Antibody variants against the LprI N-terminal domain-containing protein

A lone tyrosine sits among hydrophobic side chains, lysines and arginines on a mostly helical face of the target, the lysozyme inhibitor LprI N-terminal domain-containing protein from Burkholderiales. The binder is an antibody Fv directed at that face. All structures and binding effects described here are computed predictions, not measurements.

Target sequence: MRLLSLLLASLTLTASALAAQPSSDAAFYLEASDCTAGFKDRVVQHLKQPPSDKRNQAILKDTEHGFVFIGVAYKKGLRNPEADQMLKAAEGRWSQLAPAQQASRLSRCTLQADHLMADVTSLERFLVRNRAQARVDKLLAKEQRPPAP

Starting Fv: VH: QVQLVESGGGVVRPGRSLRLSCAASGFTFILYRMNWVRQAPGKGLEWVAYIRSFGGEKYYRDSVKGRFTISRDDSKNTLYLQMNSLRTEDTAVYYCARGPLSDGSPFSTGNELDVWGLGTTVTVSS VL: DIVMTQSPLSLSVTPGEPASISCRSSQSLLDSDGDYLLDWYLQKPGHSPQLLIYLLDLRASGVPDRFSGSGSGTEYTLKISRVEAEDVGVYYCMQDLQIPYTFGQGTKLEIK

In silico complex, binder last:
Amino acid sequence: MRLLSLLLASLTLTASALAAQPSSDAAFYLEASDCTAGFKDRVVQHLKQPPSDKRNQAILKDTEHGFVFIGVAYKKGLRNPEADQMLKAAEGRWSQLAPAQQASRLSRCTLQADHLMADVTSLERFLVRNRAQARVDKLLAKEQRPPAP
Amino acid sequence: QVQLVESGGGVVRPGRSLRLSCAASGFTFILYRMNWVRQAPGKGLEWVAYIRSFGGEKYYRDSVKGRFTISRDDSKNTLYLQMNSLRTEDTAVYYCARGPLSDGSPFSTGNELDVWGLGTTVTVSS
Amino acid sequence: DIVMTQSPLSLSVTPGEPASISCRSSQSLLDSDGDYLLDWYLQKPGHSPQLLIYLLDLRASGVPDRFSGSGSGTEYTLKISRVEAEDVGVYYCMQDLQIPYTFGQGTKLEIK
């Protein structure tokens, strides 16, 4: 039965795709990129709302969740330029989702981010929160810009 | 209170080596991307290198790549620049500069240099 | 490499009058967040550089509000609404969009 030769050619094509992946965590990098794109988009949507403490805490939470995915991906070995390329691709995929699909995906991403935050070391958690606070401070400073003349 | 102090500059002949140090104080050093910027006598500013936090990735301008090594010791709050195979065009004041909080791409925060040291002078002459 | 071109390279200003410094990039400095990654620095005579403006138009801590940044596309401007004697020095723009990060040539500001 020489059908195995055609299956091996198919498997060779998939083996080439597997050989192009970084270390052992490729599925995580893809999911981290997709979830990061989603959290980044939700931060943009929050910034369209009037300023409030509640809004700003939601922005901080979404930013922390994005950074914990990035931090864990980095810890596993993901590096630039591959990381930037994966996020750009994920932003493209995110923009093609319907709003209901985006909401469902963000709910799953949030549960996973909460799990990652609980699993990382206390130093890593501190870094994620500090990075997120610094990012949010810049975002809020941009809101307080005087209008351009 | 936030302070960067460079040391290790000097006068050397071409082909020799120097190691620059930058002592940081008044902030949580491990969290920040750190940079070296140089200024040749009477010239403008030239970015040389940066290093991410946590012994992270290192990036260099092409003219120093392979000759210079940026490094950091977070337990000592110290940034280093090992300069090998020095050339006359490496003659400059070398500044240590604090970049933004270190992030993993894809959230760009730029590379604004909000704290600078006083500089240390490197002179490479025959 | 992104080339940053400043103009003028030197200017002389009467105290109390405005000053304007231009910076042009060889490509857009717009990042994926919709921000222009363009900073401004001042190096006073005998001193290290100091950050004035980052993210196009945000003032660094302690920078007076007479300094403002603006721009779009590849054209950027630093304005000083009323020049003071302490503003003398060399002004540099820098792009921090991509490595290698690059500065403009500098603009020397002097008092008439």

Binder residues carry H: for the heavy chain or L: for the light, target residues have no prefix, and numbering is sequential along each chain. In the starting model, CDR-H3 lies against Thr36, Phe67 and Ile70, CDR-H1 and CDR-H2 span Tyr74, Arg79, Phe126 and Leu127, and light-chain aspartates pair with basic residues. Each variant is made from, and compared with, the best design so far, called the working design.

1. L:p.Leu58Thr changes a CDR-L2 leucine that rests against Ala141, Lys142 and Arg145. With the working design as the baseline, the mutation lowers predicted affinity. The variant cannot be placed reliably on the target, but a shorter, more polar side chain probably covers the alanine and the neighbouring hydrocarbon stems less well. Leucine stays.

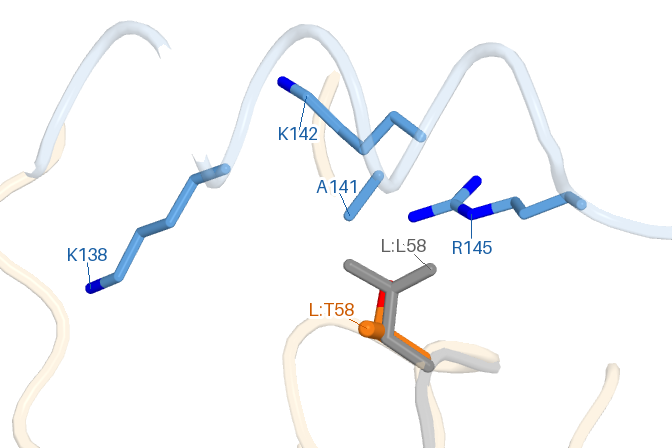
L:p.Leu58Thr is laid onto the earlier design's pose, with the old side chain gray, the new one orange and target residues Lys138, Ala141, Lys142 and Arg145 blue. Here and below, any dashes link polar atoms that lie close in one sampled model; only those that persist from model to model count as bonds in the text.

2. H:p.Pro106Phe replaces a CDR-H3 proline that contacts Thr36, Ile70 and Leu87. Here's my read on the prediction: probably no real difference in affinity. Phenylalanine keeps Thr36 and Ile70 but misses Leu87, and the L:Leu55 backbone loses its hydrogen bond to Arg145. This ring seems to add bulk without reaching new surface, and it is not adopted.

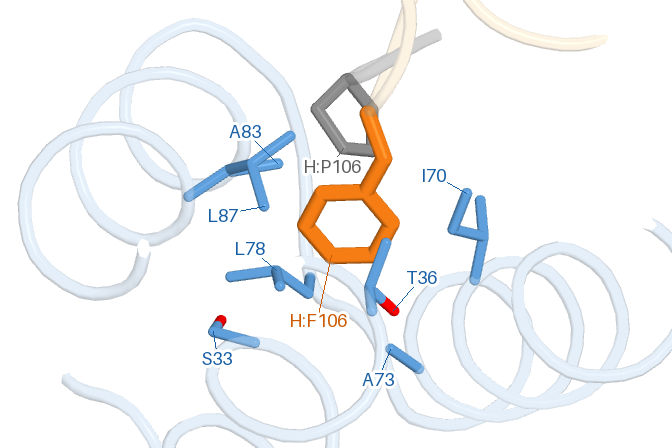
H:p.Pro106Phe is shown with target residues including Thr36, Ile70 and Leu87.

3. H:p.Glu112Arg reverses the charge of a CDR-H3 residue that forms a salt bridge with Lys138. One would expect this variant to bind more weakly than the working design. Its bound arrangement is uncertain, though the likely cost is an attraction to the lysine turned into repulsion. Glutamate is retained.

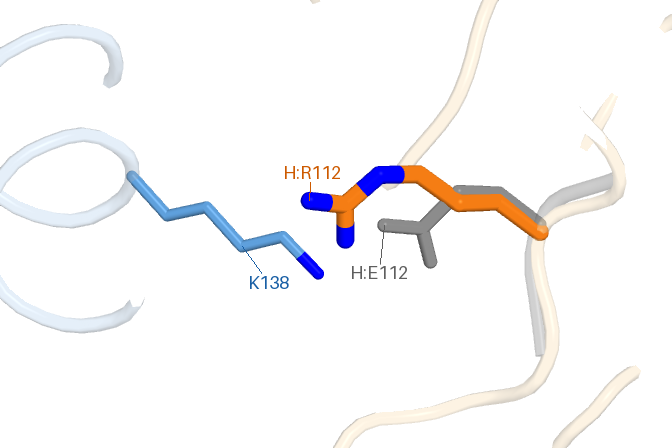
H:p.Glu112Arg is laid onto the earlier design's pose beside target Lys138.

4. L:p.Leu58Gln puts an amide in place of the leucine lying against Ala141, Lys142 and Arg145. Predicted affinity goes down sharply. No dependable model of the new contacts emerges. Since glutamine is long enough to reach, the result suggests that this patch needs nonpolar contact despite its charged residues. Leucine stays.

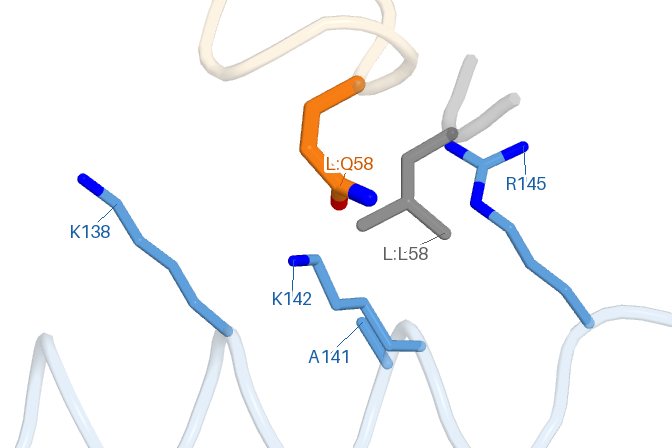
L:p.Leu58Gln appears with target Lys138, Ala141, Lys142 and Arg145.

5. H:p.Ser53Ile enlarges a CDR-H2 serine that only grazes Arg131. Relative to the working design, it keeps predicted affinity at baseline. Isoleucine merely brushes Leu127, and the hydrogen bond from the L:Leu55 backbone to Arg145 disappears. The position seems too peripheral to bury the added hydrocarbon, so the working design is unchanged.

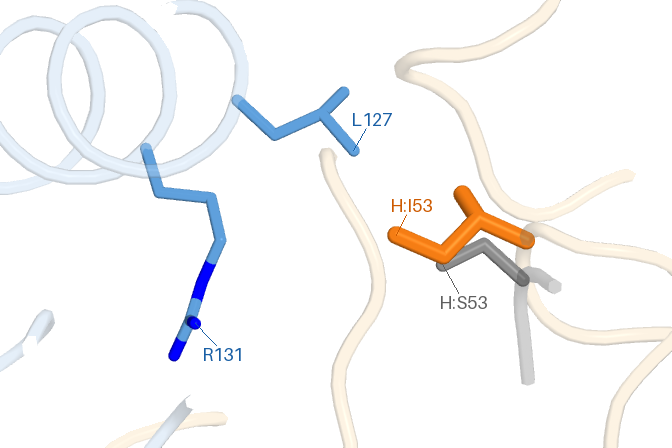
H:p.Ser53Ile is drawn with target Leu127 and Arg131.

6. H:p.Glu57Asn + H:p.Phe107Asp alters two loops. The CDR-H2 glutamate contacts Tyr74 and forms a salt bridge with Arg79, while the CDR-H3 phenylalanine nestles against Lys40, Phe67 and Ile70. My read on the prediction: probably a loss in affinity. The complex is too uncertain to assign new contacts. Removing an ion pair and putting a carboxylate against hydrophobic residues could both be costly, but their effects cannot be separated. Neither mutation is kept.

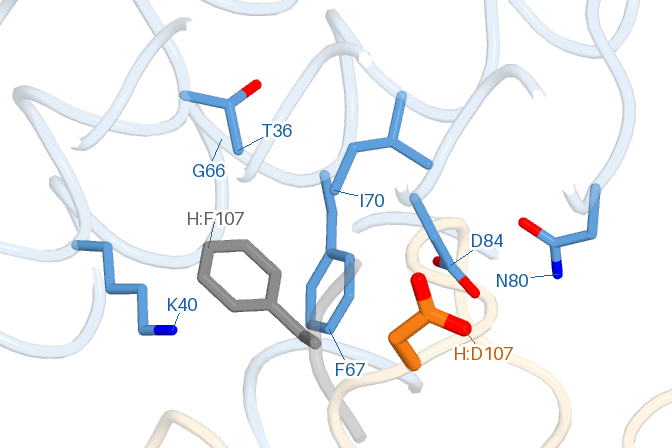
H:p.Phe107Asp is laid onto the earlier design's pose near target Thr36, Lys40, Phe67 and Ile70.

7. H:p.Arg52Asp reverses the charge of a CDR-H2 arginine in marginal contact with Tyr74 and Asn80. One would expect this variant to bind more tightly than the working design. Aspartate makes no persistent target contact here, so direct contacts do not explain the gain. Removing a bulky cation near a basic surface may help. The mutation is carried forward.

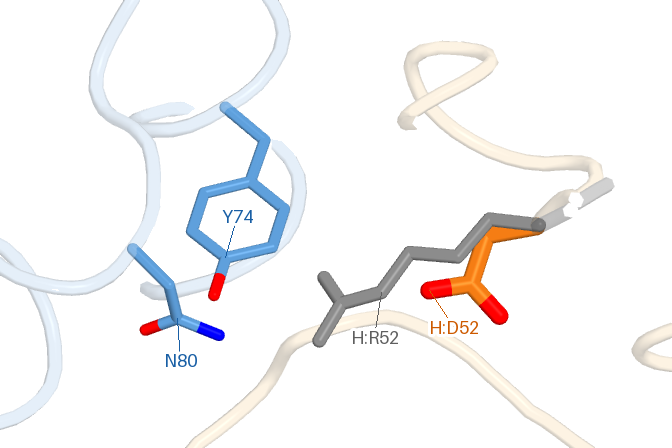
H:p.Arg52Asp is shown with target Tyr74 and Asn80.

8. L:p.Leu58Tyr brings an aromatic ring to the leucine's place against Ala141, Lys142 and Arg145. Predicted affinity goes down. The variant's placement is unreliable, but taken with threonine and glutamine, tyrosine points to a preference for a medium-sized aliphatic side chain. Leucine is retained.

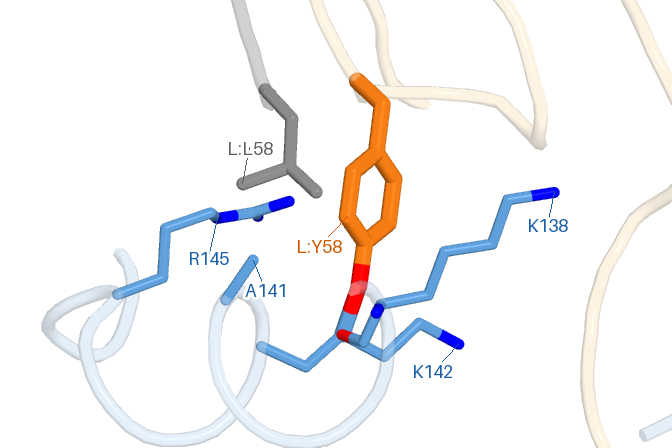
L:p.Leu58Tyr is drawn with target Lys138, Ala141, Lys142 and Arg145.

9. H:p.Thr109Asp adds a negative charge where a CDR-H3 threonine skims Arg135 and Lys138. With the working design as the baseline, it raises predicted affinity. Aspartate forms a salt bridge with Arg135, and its backbone hydrogen-bonds to Lys138. Turning a loose approach into charge pairing on this basic helix plausibly explains the gain. The mutation joins the working design.

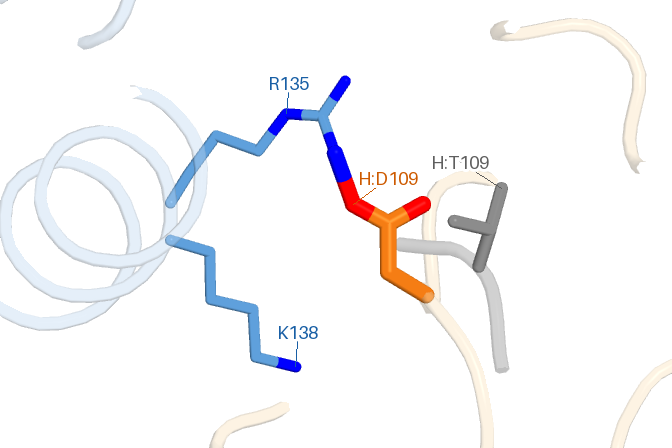
H:p.Thr109Asp appears beside target Arg135 and Lys138.

10. H:p.Pro106Trp replaces the CDR-H3 proline, which in the current model rests on Ala83. Here's my read on the prediction: probably a gain in affinity. Tryptophan keeps Ala83 and also reaches Ala32, Ser33, Thr36, Ile70, Leu78 and Leu87. Nearby, H:Phe107 gains contact with Lys40, while H:Ser105 loses a hydrogen bond to Arg131. The indole appears to fill a broad, largely nonpolar pocket that phenylalanine, tried in an earlier background, did not span. Tryptophan is carried forward.

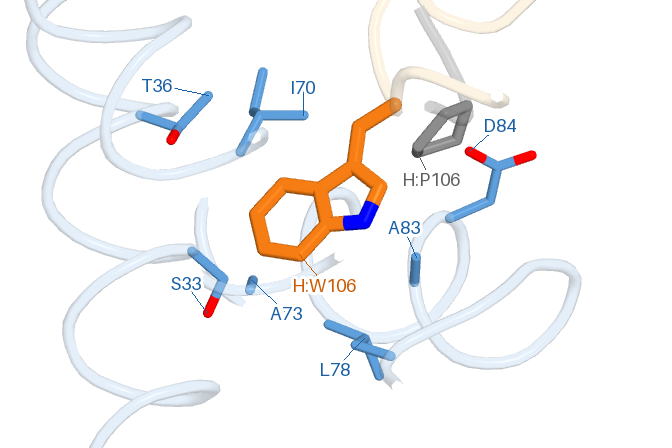
H:p.Pro106Trp is shown among target Ser33, Thr36, Ile70, Leu78 and Ala83.

11. H:p.Leu101Ile swaps a CDR-H3 leucine touching Asn130 and Ala134 for its isomer. One would expect the variant to bind more tightly than the working design. Isoleucine holds on to Ala134 and trades Asn130 for Arg131. With size unchanged, branching closer to the backbone may simply fit this helix better. The mutation is kept.

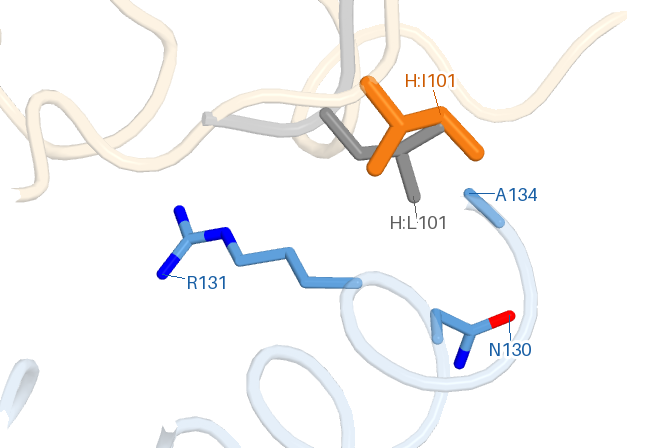
H:p.Leu101Ile is drawn with target Asn130, Arg131 and Ala134.

12. H:p.Phe54Met substitutes a flexible chain for a CDR-H2 ring lying against Tyr74 and Leu127. Predicted affinity stays about the same. Methionine gives up both contacts and only grazes Arg131, which suggests that the ring contributes little on balance. The working design is unchanged.

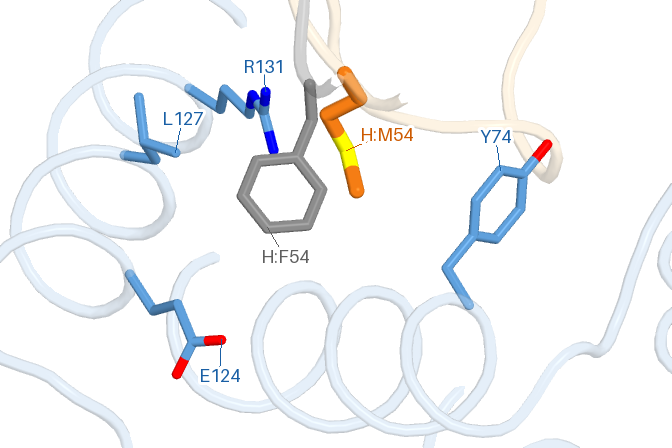
H:p.Phe54Met appears with target Tyr74, Glu124, Leu127 and Arg131.

13. H:p.Ser53Asn + H:p.Phe54Gln places neighbouring amides in CDR-H2, where the serine brushes Arg131 and the phenylalanine contacts Tyr74 and Leu127. Against the working design, the pair raises predicted affinity. H:Asn53 lightly touches Leu127, and H:Gln54 preserves the ring's contacts. Elsewhere, H:Asp52 now lies against Tyr74 and hydrogen-bonds to it, and the H:Gly56 backbone bonds to it too. The loop may settle better around the tyrosine, although neither mutation can be credited alone. Both are carried forward.

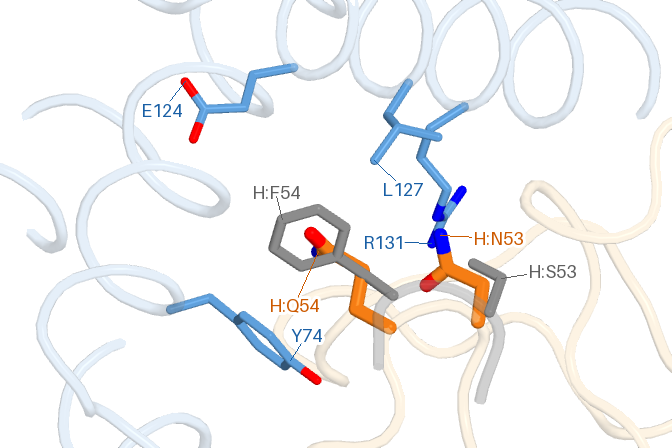
H:p.Ser53Asn + H:p.Phe54Gln is shown with target Tyr74, Glu124, Leu127 and Arg131.

14. H:p.Gln54Trp + H:p.Glu57Thr changes the glutamine against Tyr74 and Leu127, along with the glutamate that now contacts Arg79 and hydrogen-bonds to the Asn80 backbone. My read on the prediction: probably a large loss in affinity. Tryptophan meets Ile70, Gly71, Tyr74 and Arg131 but leaves Leu127, while threonine exchanges Arg79 and Asn80 for a hydrogen bond to Tyr74. That tyrosine loses its packing with H:Asp52 and its bond to H:Gly56, and H:Thr28 parts from Phe126. The indole may displace the loop, the glutamate may be missed, or both. The pair is dropped.

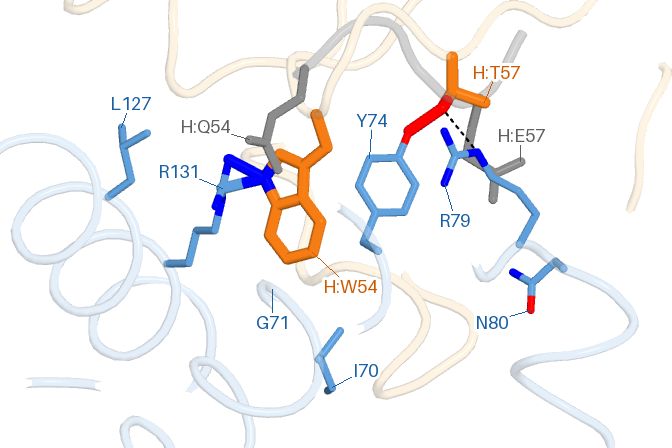
H:p.Gln54Trp + H:p.Glu57Thr is drawn with target Ile70, Tyr74, Arg79, Asn80, Leu127 and Arg131.

15. H:p.Ser105Arg lengthens a CDR-H3 residue that has only glancing contact with Asn80. One would expect the variant to bind about as tightly as the working design. Arginine hydrogen-bonds to the backbones of Ile70 and Leu78 and lies along Tyr74, Asn80 and Ala83. However, its charge comes close to Arg79, H:Trp106 loses Ala73, and the salt bridge from H:Asp109 to Arg135 breaks. Gains and costs seem to cancel, and serine stays.

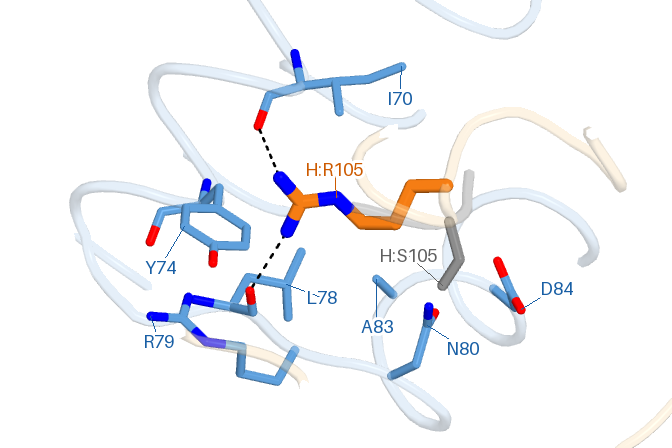
H:p.Ser105Arg appears among target Ile70, Tyr74, Leu78, Arg79, Asn80 and Ala83.

16. H:p.Ser105Thr adds a methyl group to the same serine at the edge of Asn80. Predicted affinity is essentially unchanged. Threonine picks up Tyr74, but H:Trp106 loses contact with Ala73 and L:Leu58 with Arg145, plausibly an even trade. Serine is retained.

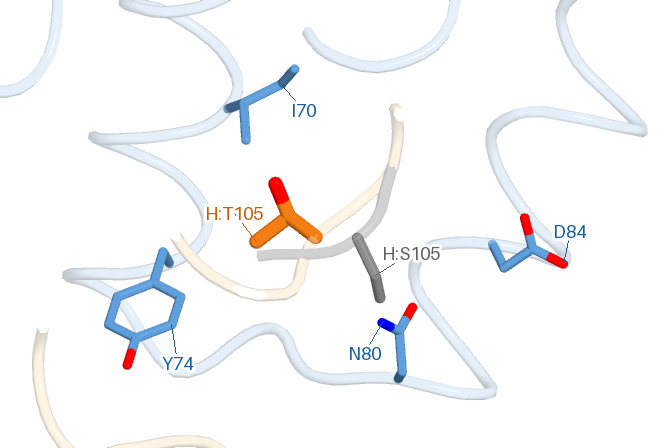
H:p.Ser105Thr is shown with target Ile70, Tyr74, Asn80 and Asp84.

17. H:p.Tyr59Gln replaces a CDR-H2 tyrosine that scarcely reaches Asn80. Compared with the working design, it keeps predicted affinity at baseline. Glutamine has no lasting target contact, and H:Glu57 loses its hold on Arg79 and the Asn80 backbone. The contacts do not explain why that costs so little, though this edge of the interface may be forgiving. The mutation is not adopted.

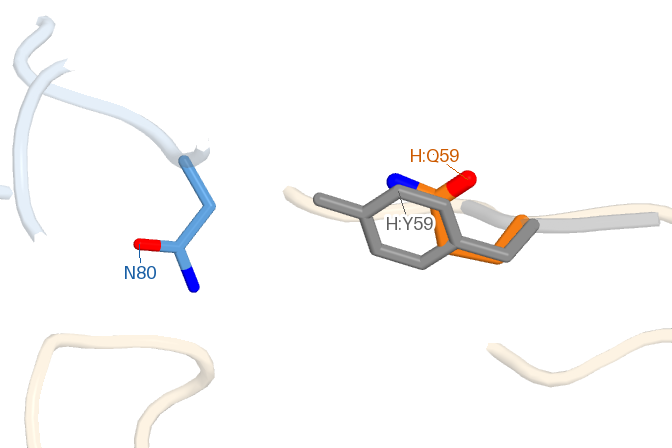
H:p.Tyr59Gln is drawn beside target Asn80.

The best design overall is variant 13, which is predicted to bind far better than the start. It carries H:p.Arg52Asp + H:p.Ser53Asn + H:p.Phe54Gln + H:p.Leu101Ile + H:p.Pro106Trp + H:p.Thr109Asp, and its interface is modelled with confidence.

Final Fv: VH: QVQLVESGGGVVRPGRSLRLSCAASGFTFILYRMNWVRQAPGKGLEWVAYIDNQGGEKYYRDSVKGRFTISRDDSKNTLYLQMNSLRTEDTAVYYCARGPISDGSWFSDGNELDVWGLGTTVTVSS VL: DIVMTQSPLSLSVTPGEPASISCRSSQSLLDSDGDYLLDWYLQKPGHSPQLLIYLLDLRASGVPDRFSGSGSGTEYTLKISRVEAEDVGVYYCMQDLQIPYTFGQGTKLEIK

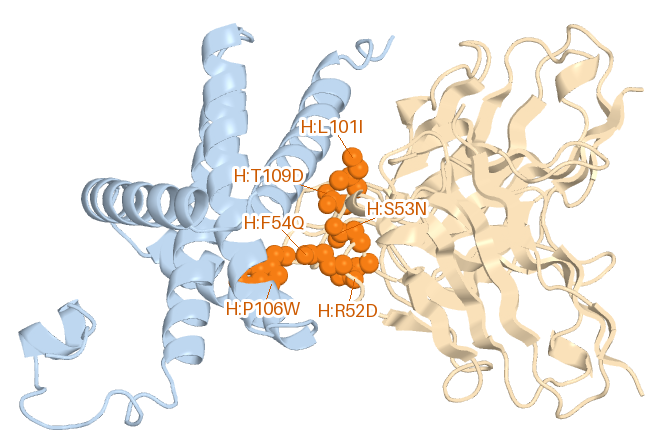
The whole final complex is shown with the target pale blue, the binder pale orange and the side chains that differ from the start as orange spheres.

The predictions favor a binder with a hydrophobic CDR-H3 core bordered by acidic side chains. H:Trp106 supplies a large ring for the pocket around Thr36, Ile70, Leu78 and Leu87, H:Phe107 covers Phe67 and Ile70, and the branched H:Ile101 fits against Arg131 and Ala134. Beside them, H:Asp109 pairs with Arg131 and Arg135, and H:Glu112 with Lys138. The model also shows salt bridges from H:Asp103, L:Asp33, L:Asp35 and L:Asp57, and CDR-H1 contact with Phe126 and Leu127, although no variant changes those binder positions.

Around Tyr74, the predictions favor a polar CDR-H2 able to hydrogen-bond, with H:Asp52 and the H:Asn53 and H:Gln54 pair. Against Ala141, Lys142 and Arg145, they favor the aliphatic L:Leu58 over threonine, tyrosine and especially glutamine. They argue against arginine at H:52 or H:112, and against the combinations H:p.Glu57Asn + H:p.Phe107Asp and H:p.Gln54Trp + H:p.Glu57Thr. Positions H:59 and H:105 tolerate the changes tried without predicted benefit, and new contacts are best weighed against those they displace elsewhere.